# Design review: a nanobody against NifX

Target, the nitrogen fixation protein NifX from Bacillales: MKVAFSTADGESINTHFGYSAAFDIYEITKGRYEKLATRVIINEENNNESDRIEERLNLIIDCTLLFITQIGPTAAARVTRNKIMPVKVKEDTLIKEQLDKLLKMLQTNPPLWLVKAMNDRTKEEEHLQS

Starting nanobody (VHH): EVQLVESGGGVVQPGGSLRLSCAASGFTFSDYTMYWYRQAAGIERELIATILSSGSANYVDSVKGRFTISRDNSENTMYLQMNSLRAEDTGLYYCARWRRGAGPGHYWGQGTLVTVSS

Predicted complex (target, then binder):
């Protein structure tokens, strides 16, 4: 599955979804994780809330999980409608720490919320392909 | 069914201009971010410009100041005005819309060929 981190420095989860300049994208499996990309906002001058949400949603549209410190209700509704689960974490939580936790969960016994998120994304993908 | 049809490509001398069009159908055009990509021979497709549902536009550095993306939501049409064309701009130009899920990342048109040569 792909997971997105809202980050200003590539190390910590430390930005509000609606104002983040970048998202780090990782692929994670039962055995490992790897960074796929840093996806950046091209138009940093946009002051319209709907446009800011659209721009950022486009960068994470293929992800299952979104790790952020803050997300507004309009953004959360749009993210969830696209089968992306927002996971709110404390300011300055380390990306590596969250990836290590996810890896351990997948290797042992994933919690129900994680199983549901992966199943909802997988069903969405299979439906679109069939 | 989503359909995207590019037009307006052709042969032009360096420094010349072209205007590309993308006619869209099969979806609510005004709700979607739209994209222009190009592909030179032997190279993968590259994003060159984006336009949000609101009409707000973004460009990669190689085309900033020379290309202008626009849209007319009442006509379900997106445009690319290309000025100060260079030989390096030669390629197939595609319009695209994103697609949810694990399938192809975007819906694509057939492309329109732009050739910049003296």
């Amino acid at each position: 599955m792909k997971v997105a981190f809202s980050t200003a420095d590539g190390e910590s989860i430390n930005t509000h979804f609606g104002y983040s300049a970048a998202f780090d994208i990782y692929e994670i499996t039962k055995g490992r994780y790897e960074k796929l990309a840093t996806r950046v906002i091209i138009n940093e001058e946009n002051n319209n809330e709907s446009d800011r949400i659209e721009e950022r949603l486009n960068l994470i549209i293929d992800c299952t999980l979104l790790f952020i410190t803050q997300i507004g209700p309009t953004a959360a509704a749009r993210v969830t409608r696209n089968k992306i689960m927002p996971v709110k974490v404390k300011e300055d939580t380390l990306i590596k720490e969250q990836l290590d936790k996810l890896l351990k969960m997948l290797q042992t016994n994933p919690p129900l919320w994680l199983v549901k998120a992966m199943n909802d994304r997988t069903k969405e993908e299979e439906h679109l392909q069939s | 069914e989503v359909q995207l049809v590019e037009s307006g490509g052709g042969v032009v001398q360096p420094g010349g201009s072209l205007r590309l069009s993308c006619a869209a159908s099969g979806f609510t055009f005004s709700d979607y971010t739209m994209y222009w990509y190009r592909q030179a021979a032997g190279i993968e497709r590259e994003l060159i410009a984006t336009i949000l549902s609101s009409g707000s536009a973004n460009y990669v550095d190689s085309v900033k100041g020379r290309f202008t993306i626009s849209r007319d939501n009442s006509e379900n049409t997106m445009y690319l005005q290309m000025n100060s064309l260079r030989a390096e701009d030669t390629g197939l130009y595609y319009c695209a819309r994103w697609r949810r899920g694990a399938g192809p990342g975007h819906y694509w048109g057939q492309g329109t060929l732009v050739t910049v040569s003296s």

The site centered on an acidic target helix carrying D51, E54, E55 and N58, flanked by loops with the hydrophobic I42 and I61. The starting binder met the helix with CDR1 and CDR2, while CDR3 reached target I61, N82, E124 and E125. Numbering is sequential along each chain and follows no antibody scheme. All structures and outcomes here were computed, and none was tested experimentally.

## Design 1: R100→I

Binder R100, in CDR3, lay against target I61, N82 and E124 and formed a salt bridge with E124. With isoleucine in its place, the predicted binding verdict was unfavorable. The variant could not be placed reliably, so its contacts were unknown. The starting pose probably relied on arginine's reach and charge.

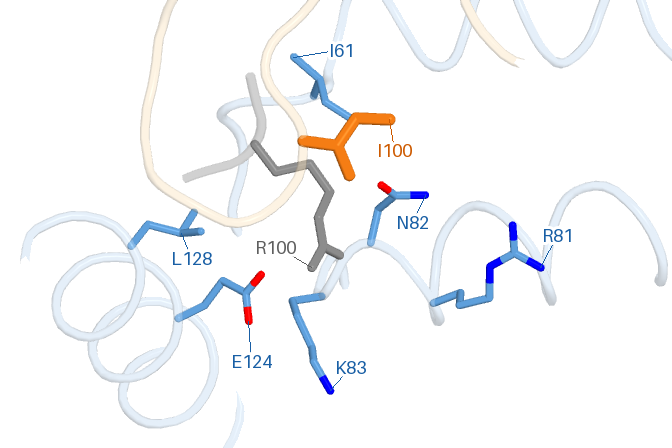
R100→I laid onto the earlier pose, with the old side chain gray, the new one orange and target residues, including I61, N82 and E124, blue. Dashes in these pictures mark polar contacts in a single prediction; the discussion ignores those that don't recur across predictions.

## Design 2: R100→Y

Tyrosine replaced the same arginine beside target I61, N82 and E124. Introducing it decreased predicted affinity relative to the start. No dependable pose emerged. An aromatic ring can cover hydrophobic surface, but presumably could not make up for the charge pair.

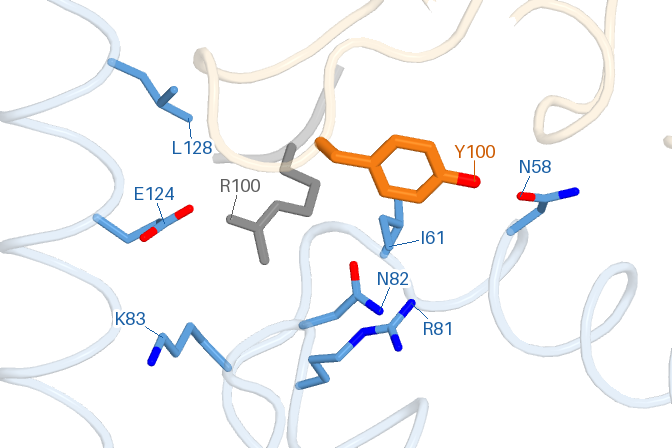
R100→Y laid onto the earlier pose, near target I61, N82 and E124.

## Design 3: S54→N and R100→P

Binder S54, a CDR2 residue hydrogen-bonded to target D51, became asparagine, and R100, the partner of target E124, became proline. Looser binding was predicted, and the start remained the running best. The binding geometry was uncertain. Proline removes the charge and constrains the backbone, while asparagine may have been too long beside D51, so either could have been responsible.

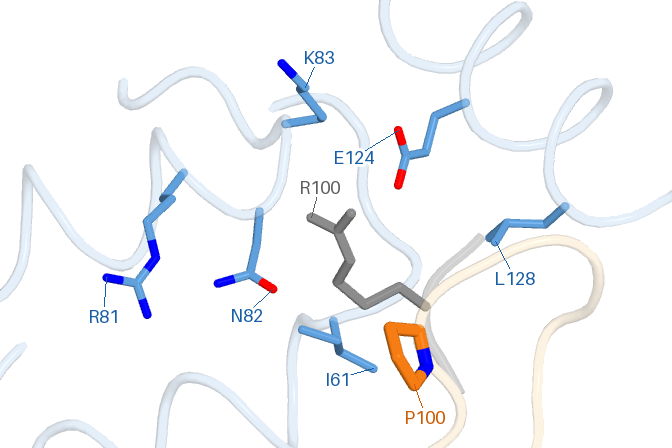
R100→P laid onto the earlier pose, near target I61, N82 and E124.

## Design 4: L52→F and S53→T

In CDR2, binder L52 rested on target D51, E54 and E55, and binder S53 hydrogen-bonded to E54 through both backbone and side chain. With phenylalanine and threonine there, predicted affinity improved, making this the running best.

F52 covered the same three residues, and T53 kept both bonds while adding packing against E54. The pose shifted, bringing binder L47 onto target I42 and adding hydrogen bonds from binder Y35 to target N58 and from binder D61 to target N43. The larger side chains may have seated the binder better on the helix, though neither was tried alone.

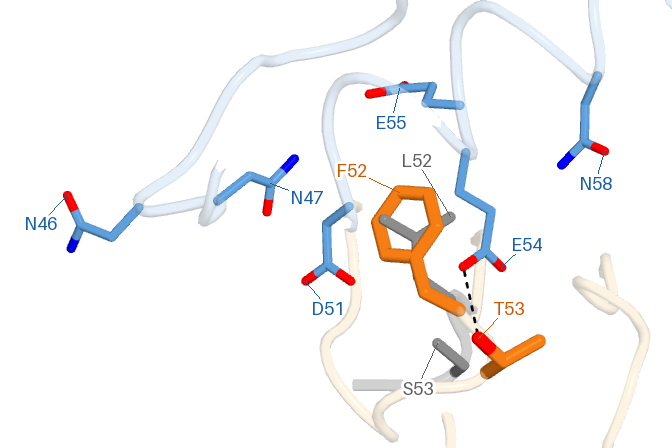
L52→F and S53→T beside target D51, E54, E55 and N58.

## Design 5: R100→Y and A102→S

Binder R100 now touched target I61 and L128, hydrogen-bonded to N82 and paired with E124, while its CDR3 neighbor A102 had no consistent contact. For tyrosine and serine at these positions, the computed verdict was strongly unfavorable. The complex had no reliable arrangement, plausibly because the arginine's polar contacts were gone.

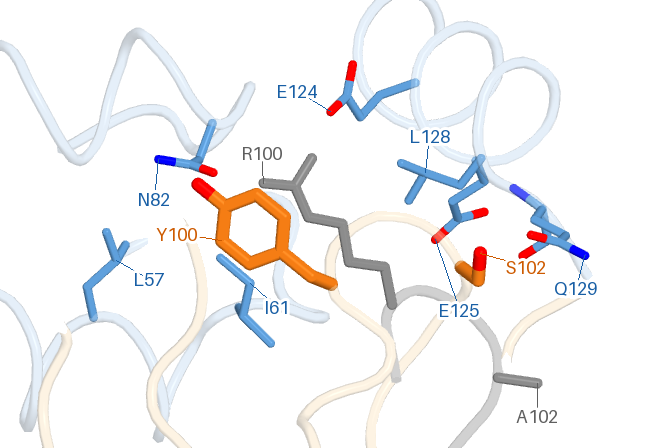
R100→Y and A102→S laid onto the earlier pose, near target I61, N82, E124 and L128.

## Design 6: R100→Y

This design kept binder A102 and replaced only the arginine bonded to target N82 and E124. The tyrosine greatly decreased predicted affinity and again left the pose unresolved. The serine in design 5 was therefore not needed for a large loss.

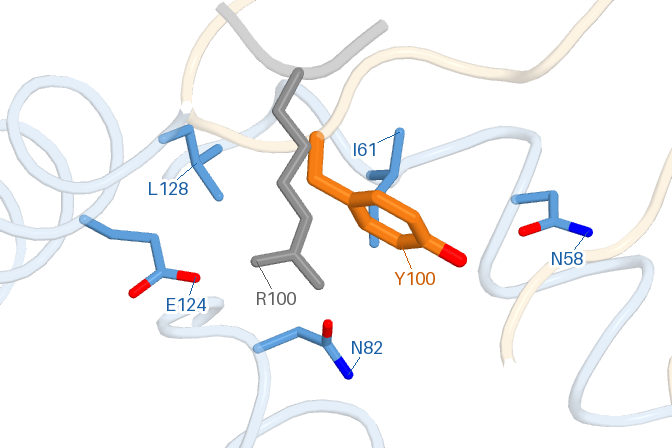
R100→Y laid onto the earlier pose, beside target N82, E124 and L128.

## Design 7: R100→N and A102→W

Asparagine replaced the salt-bridging binder R100, and tryptophan replaced A102, which had no regular partner. The prediction was looser binding than the running best. No trustworthy contacts could be read. Asparagine is polar but short and neutral, and extra bulk nearby apparently did not compensate.

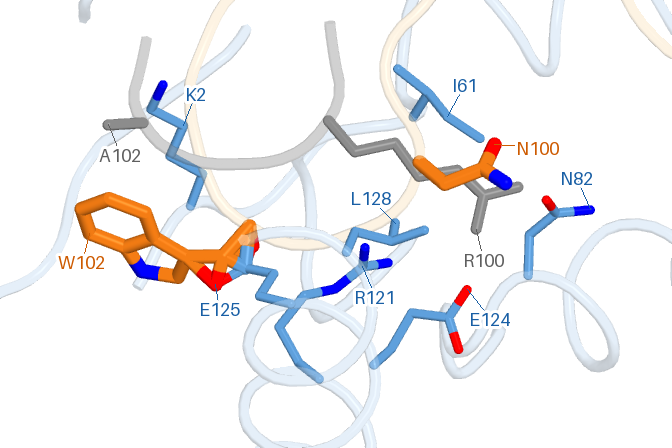
R100→N and A102→W near target I61, N82, E124 and E125.

## Design 8: T33→F

Binder T33, in CDR1, hydrogen-bonded to target E54 and N58. With phenylalanine there, predicted affinity worsened sharply. The binder found no settled position. The ring lacks a hydroxyl for those bonds and probably crowded the helix as well.

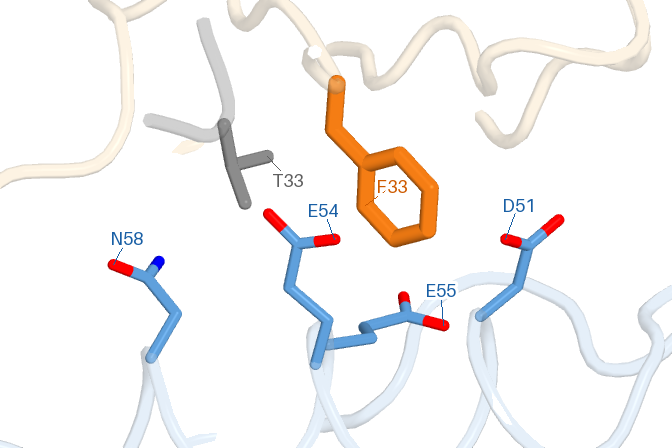
T33→F facing target D51, E54, E55 and N58.

## Design 9: S56→G

Binder S56, in CDR2, made a hydrogen bond to target D51. For glycine, the predicted verdict was favorable, and this became the running best. G56 only grazed D51, so the contacts did not explain the gain. Glycine's backbone freedom may have eased the CDR2 turn.

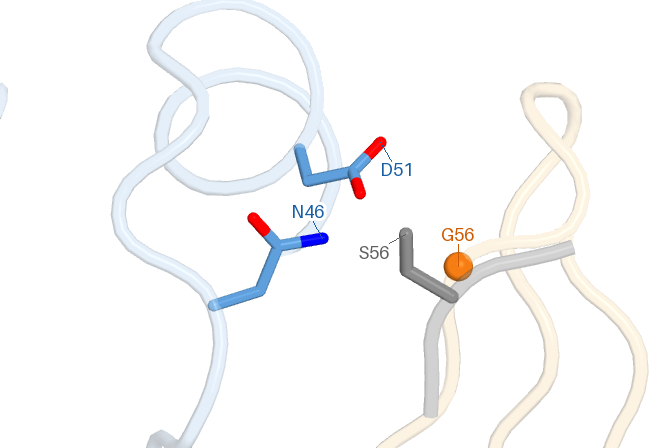
S56→G near target N46 and D51.

## Design 10: F52→K and R100→D

Binder F52 covered target D51, E54 and E55, while binder R100 engaged target I61, N82, E124 and L128. Introducing lysine and aspartate decreased predicted affinity by a wide margin. No credible pose was found. Aspartate could have repelled E124, and lysine, despite a charge suited to the helix, lacks the ring's broad face. The two effects were not separated.

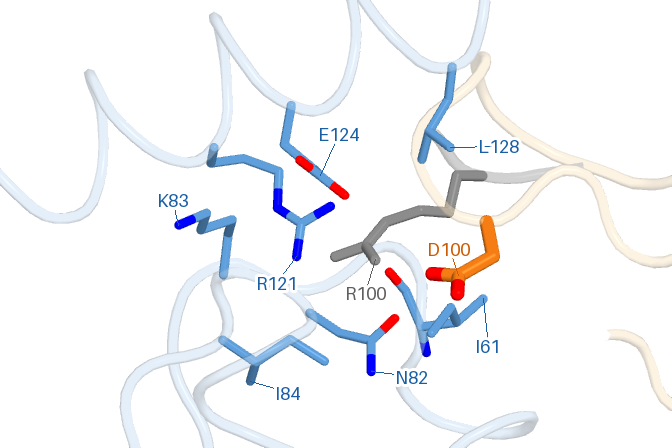
R100→D laid onto the earlier pose, near target I61, N82 and E124.

## Design 11: N58→G and R100→I

The binder's own N58, in CDR2, hydrogen-bonded to target E55, and its R100 still held target N82 and E124. With glycine and isoleucine introduced, tighter binding was predicted, and both were carried forward.

The pose shifted. Binder G58 lightly brushed target I42 and N43, binder I100 just reached target R39, and a salt bridge from binder K64 to target E45 was lost. These contacts did not account for the improvement. Because R100→I alone had hurt the starting design, its effect seemed to depend on context, perhaps on a changed CDR2 allowing a pose that did not need arginine.

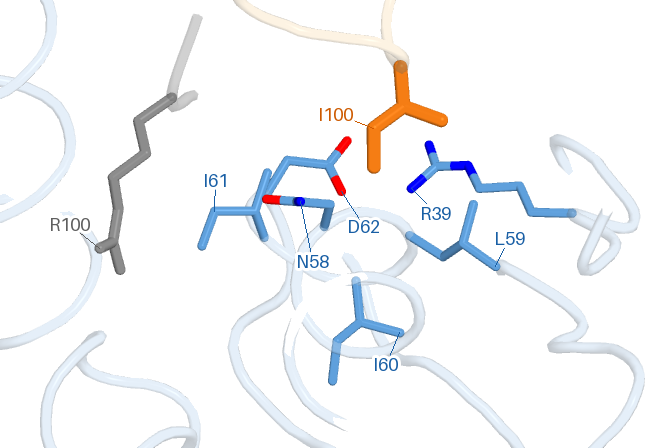
R100→I with the old binder laid onto the new pose, near target R39, L59 and I61.

## Design 12: D31→E and H106→N

Neither binder D31 in CDR1 nor H106 in CDR3 had a lasting target contact. With glutamate and asparagine, predicted affinity improved, giving a new running best. The new residues made no stable contact either, so any benefit was presumably indirect, perhaps through loop shape.

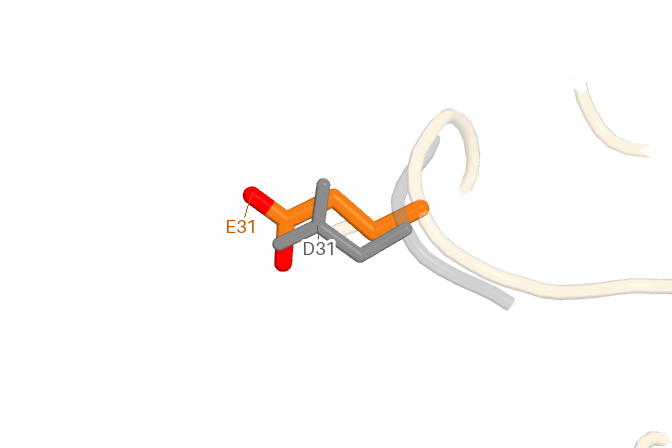
D31→E, with no target residue close enough to be drawn.

## Design 13: F52→N and R97→M

Binder F52 lay across target D51, E54 and E55, and binder R97, at the base of CDR3, skimmed target L128 and S130. For asparagine and methionine, the computed verdict was heavily unfavorable. The variant's placement was uncertain. Losing the ring probably reduced packing on the helix, though replacing R97 may also have unsettled CDR3.

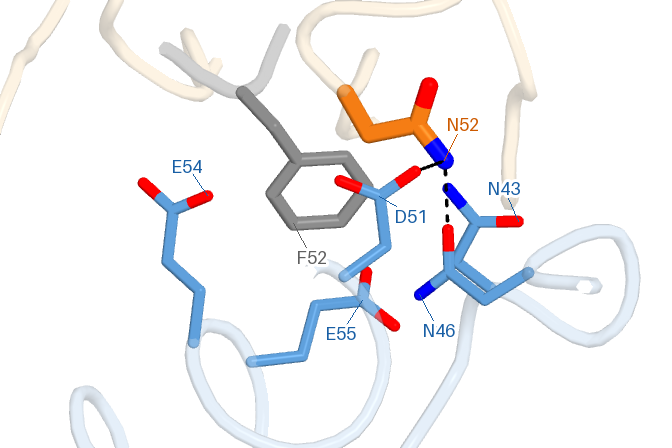
F52→N beside target D51, E54 and E55.

## Design 14: T33→S and R97→V

Binder T33 bonded to target E54 and N58, while binder R97 made only glancing contact with target L128 and S130. Introducing serine and valine greatly decreased predicted affinity.

S33 kept both hydrogen bonds, and V97 had no persistent contact. The pose shifted, separating binder W98 from target I61, and binder R99 from target V40 and L59. This suggested that R97 supported CDR3, although the loss of threonine's methyl group could also have mattered.

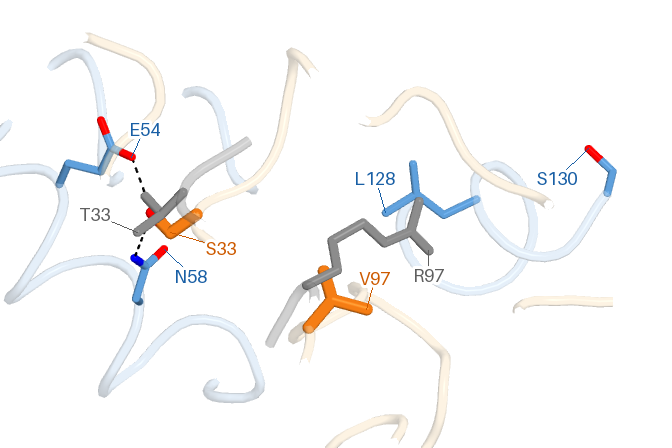
T33→S and R97→V with target E54, N58, L128 and S130.

## Design 15: S54→Y and R99→V

Binder S54 hydrogen-bonded to target D51, and binder R99, in CDR3, bonded to the backbone of target V40 and leaned on L59. With tyrosine and valine, much looser binding was predicted. Y54 scarcely met D51, and V99 only brushed target I61. Tyrosine was probably too long and valine too short and nonpolar to keep the old contacts, but their shares of the loss were unknown.

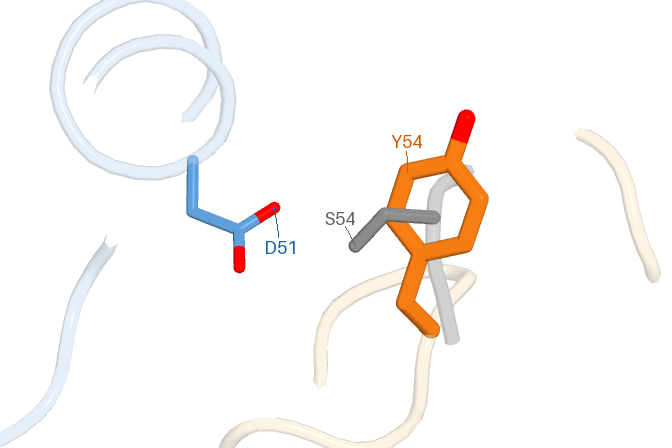
S54→Y beside target D51.

## The best design

Design 12 was the best overall, carrying D31→E, L52→F, S53→T, S56→G, N58→G, R100→I and H106→N. It was predicted to bind far better than the start, with a confidently modelled interface.

Final sequence: EVQLVESGGGVVQPGGSLRLSCAASGFTFSEYTMYWYRQAAGIERELIATIFTSGGAGYVDSVKGRFTISRDNSENTMYLQMNSLRAEDTGLYYCARWRIGAGPGNYWGQGTLVTVSS

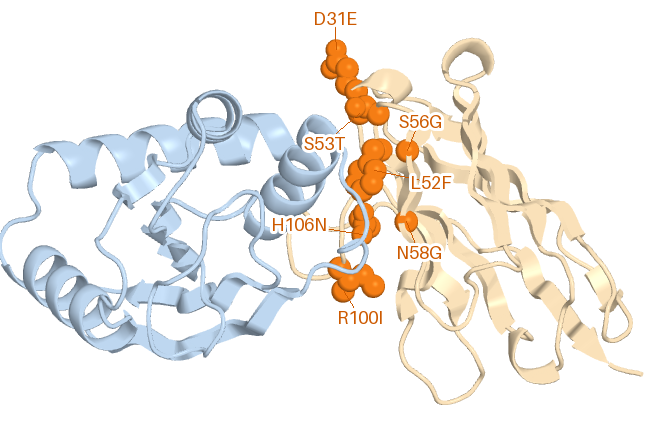
The whole final complex, with the target pale blue, the binder pale orange and the side chains that differ from the start as orange spheres.

## What this target wants from a binder

The predictions favored small hydroxyl side chains and an aromatic face against the acidic helix. Binder T33 bonded to target E54 and N58, T53 to target E54, and S54 to target D51. Binder F52 covered the helix, and Y35 added a bond to target N58. Glycine suited binder position 56 and, together with I100, position 58.

Around the helix, they favored hydrophobic packing and long basic side chains. Framework L47 and V60 met target I42, and the salt bridge from binder K64 to target E45 was present again in the final model. In CDR3, W98 covered target I61 and L128, R99 held target V40 and L59, G101 and A102 met target R39, and P104 rested on target L128.

The predictions argued against a bulky ring at binder position 33. They also disfavored designs with a polar residue at 52, a larger residue at 54, or a nonpolar replacement for R97 or R99, though all of these came in pairs of replacements. They favored keeping R100 wherever the pose depended on its pairing with target E124, and accepted isoleucine there only in a shifted pose, alongside G58.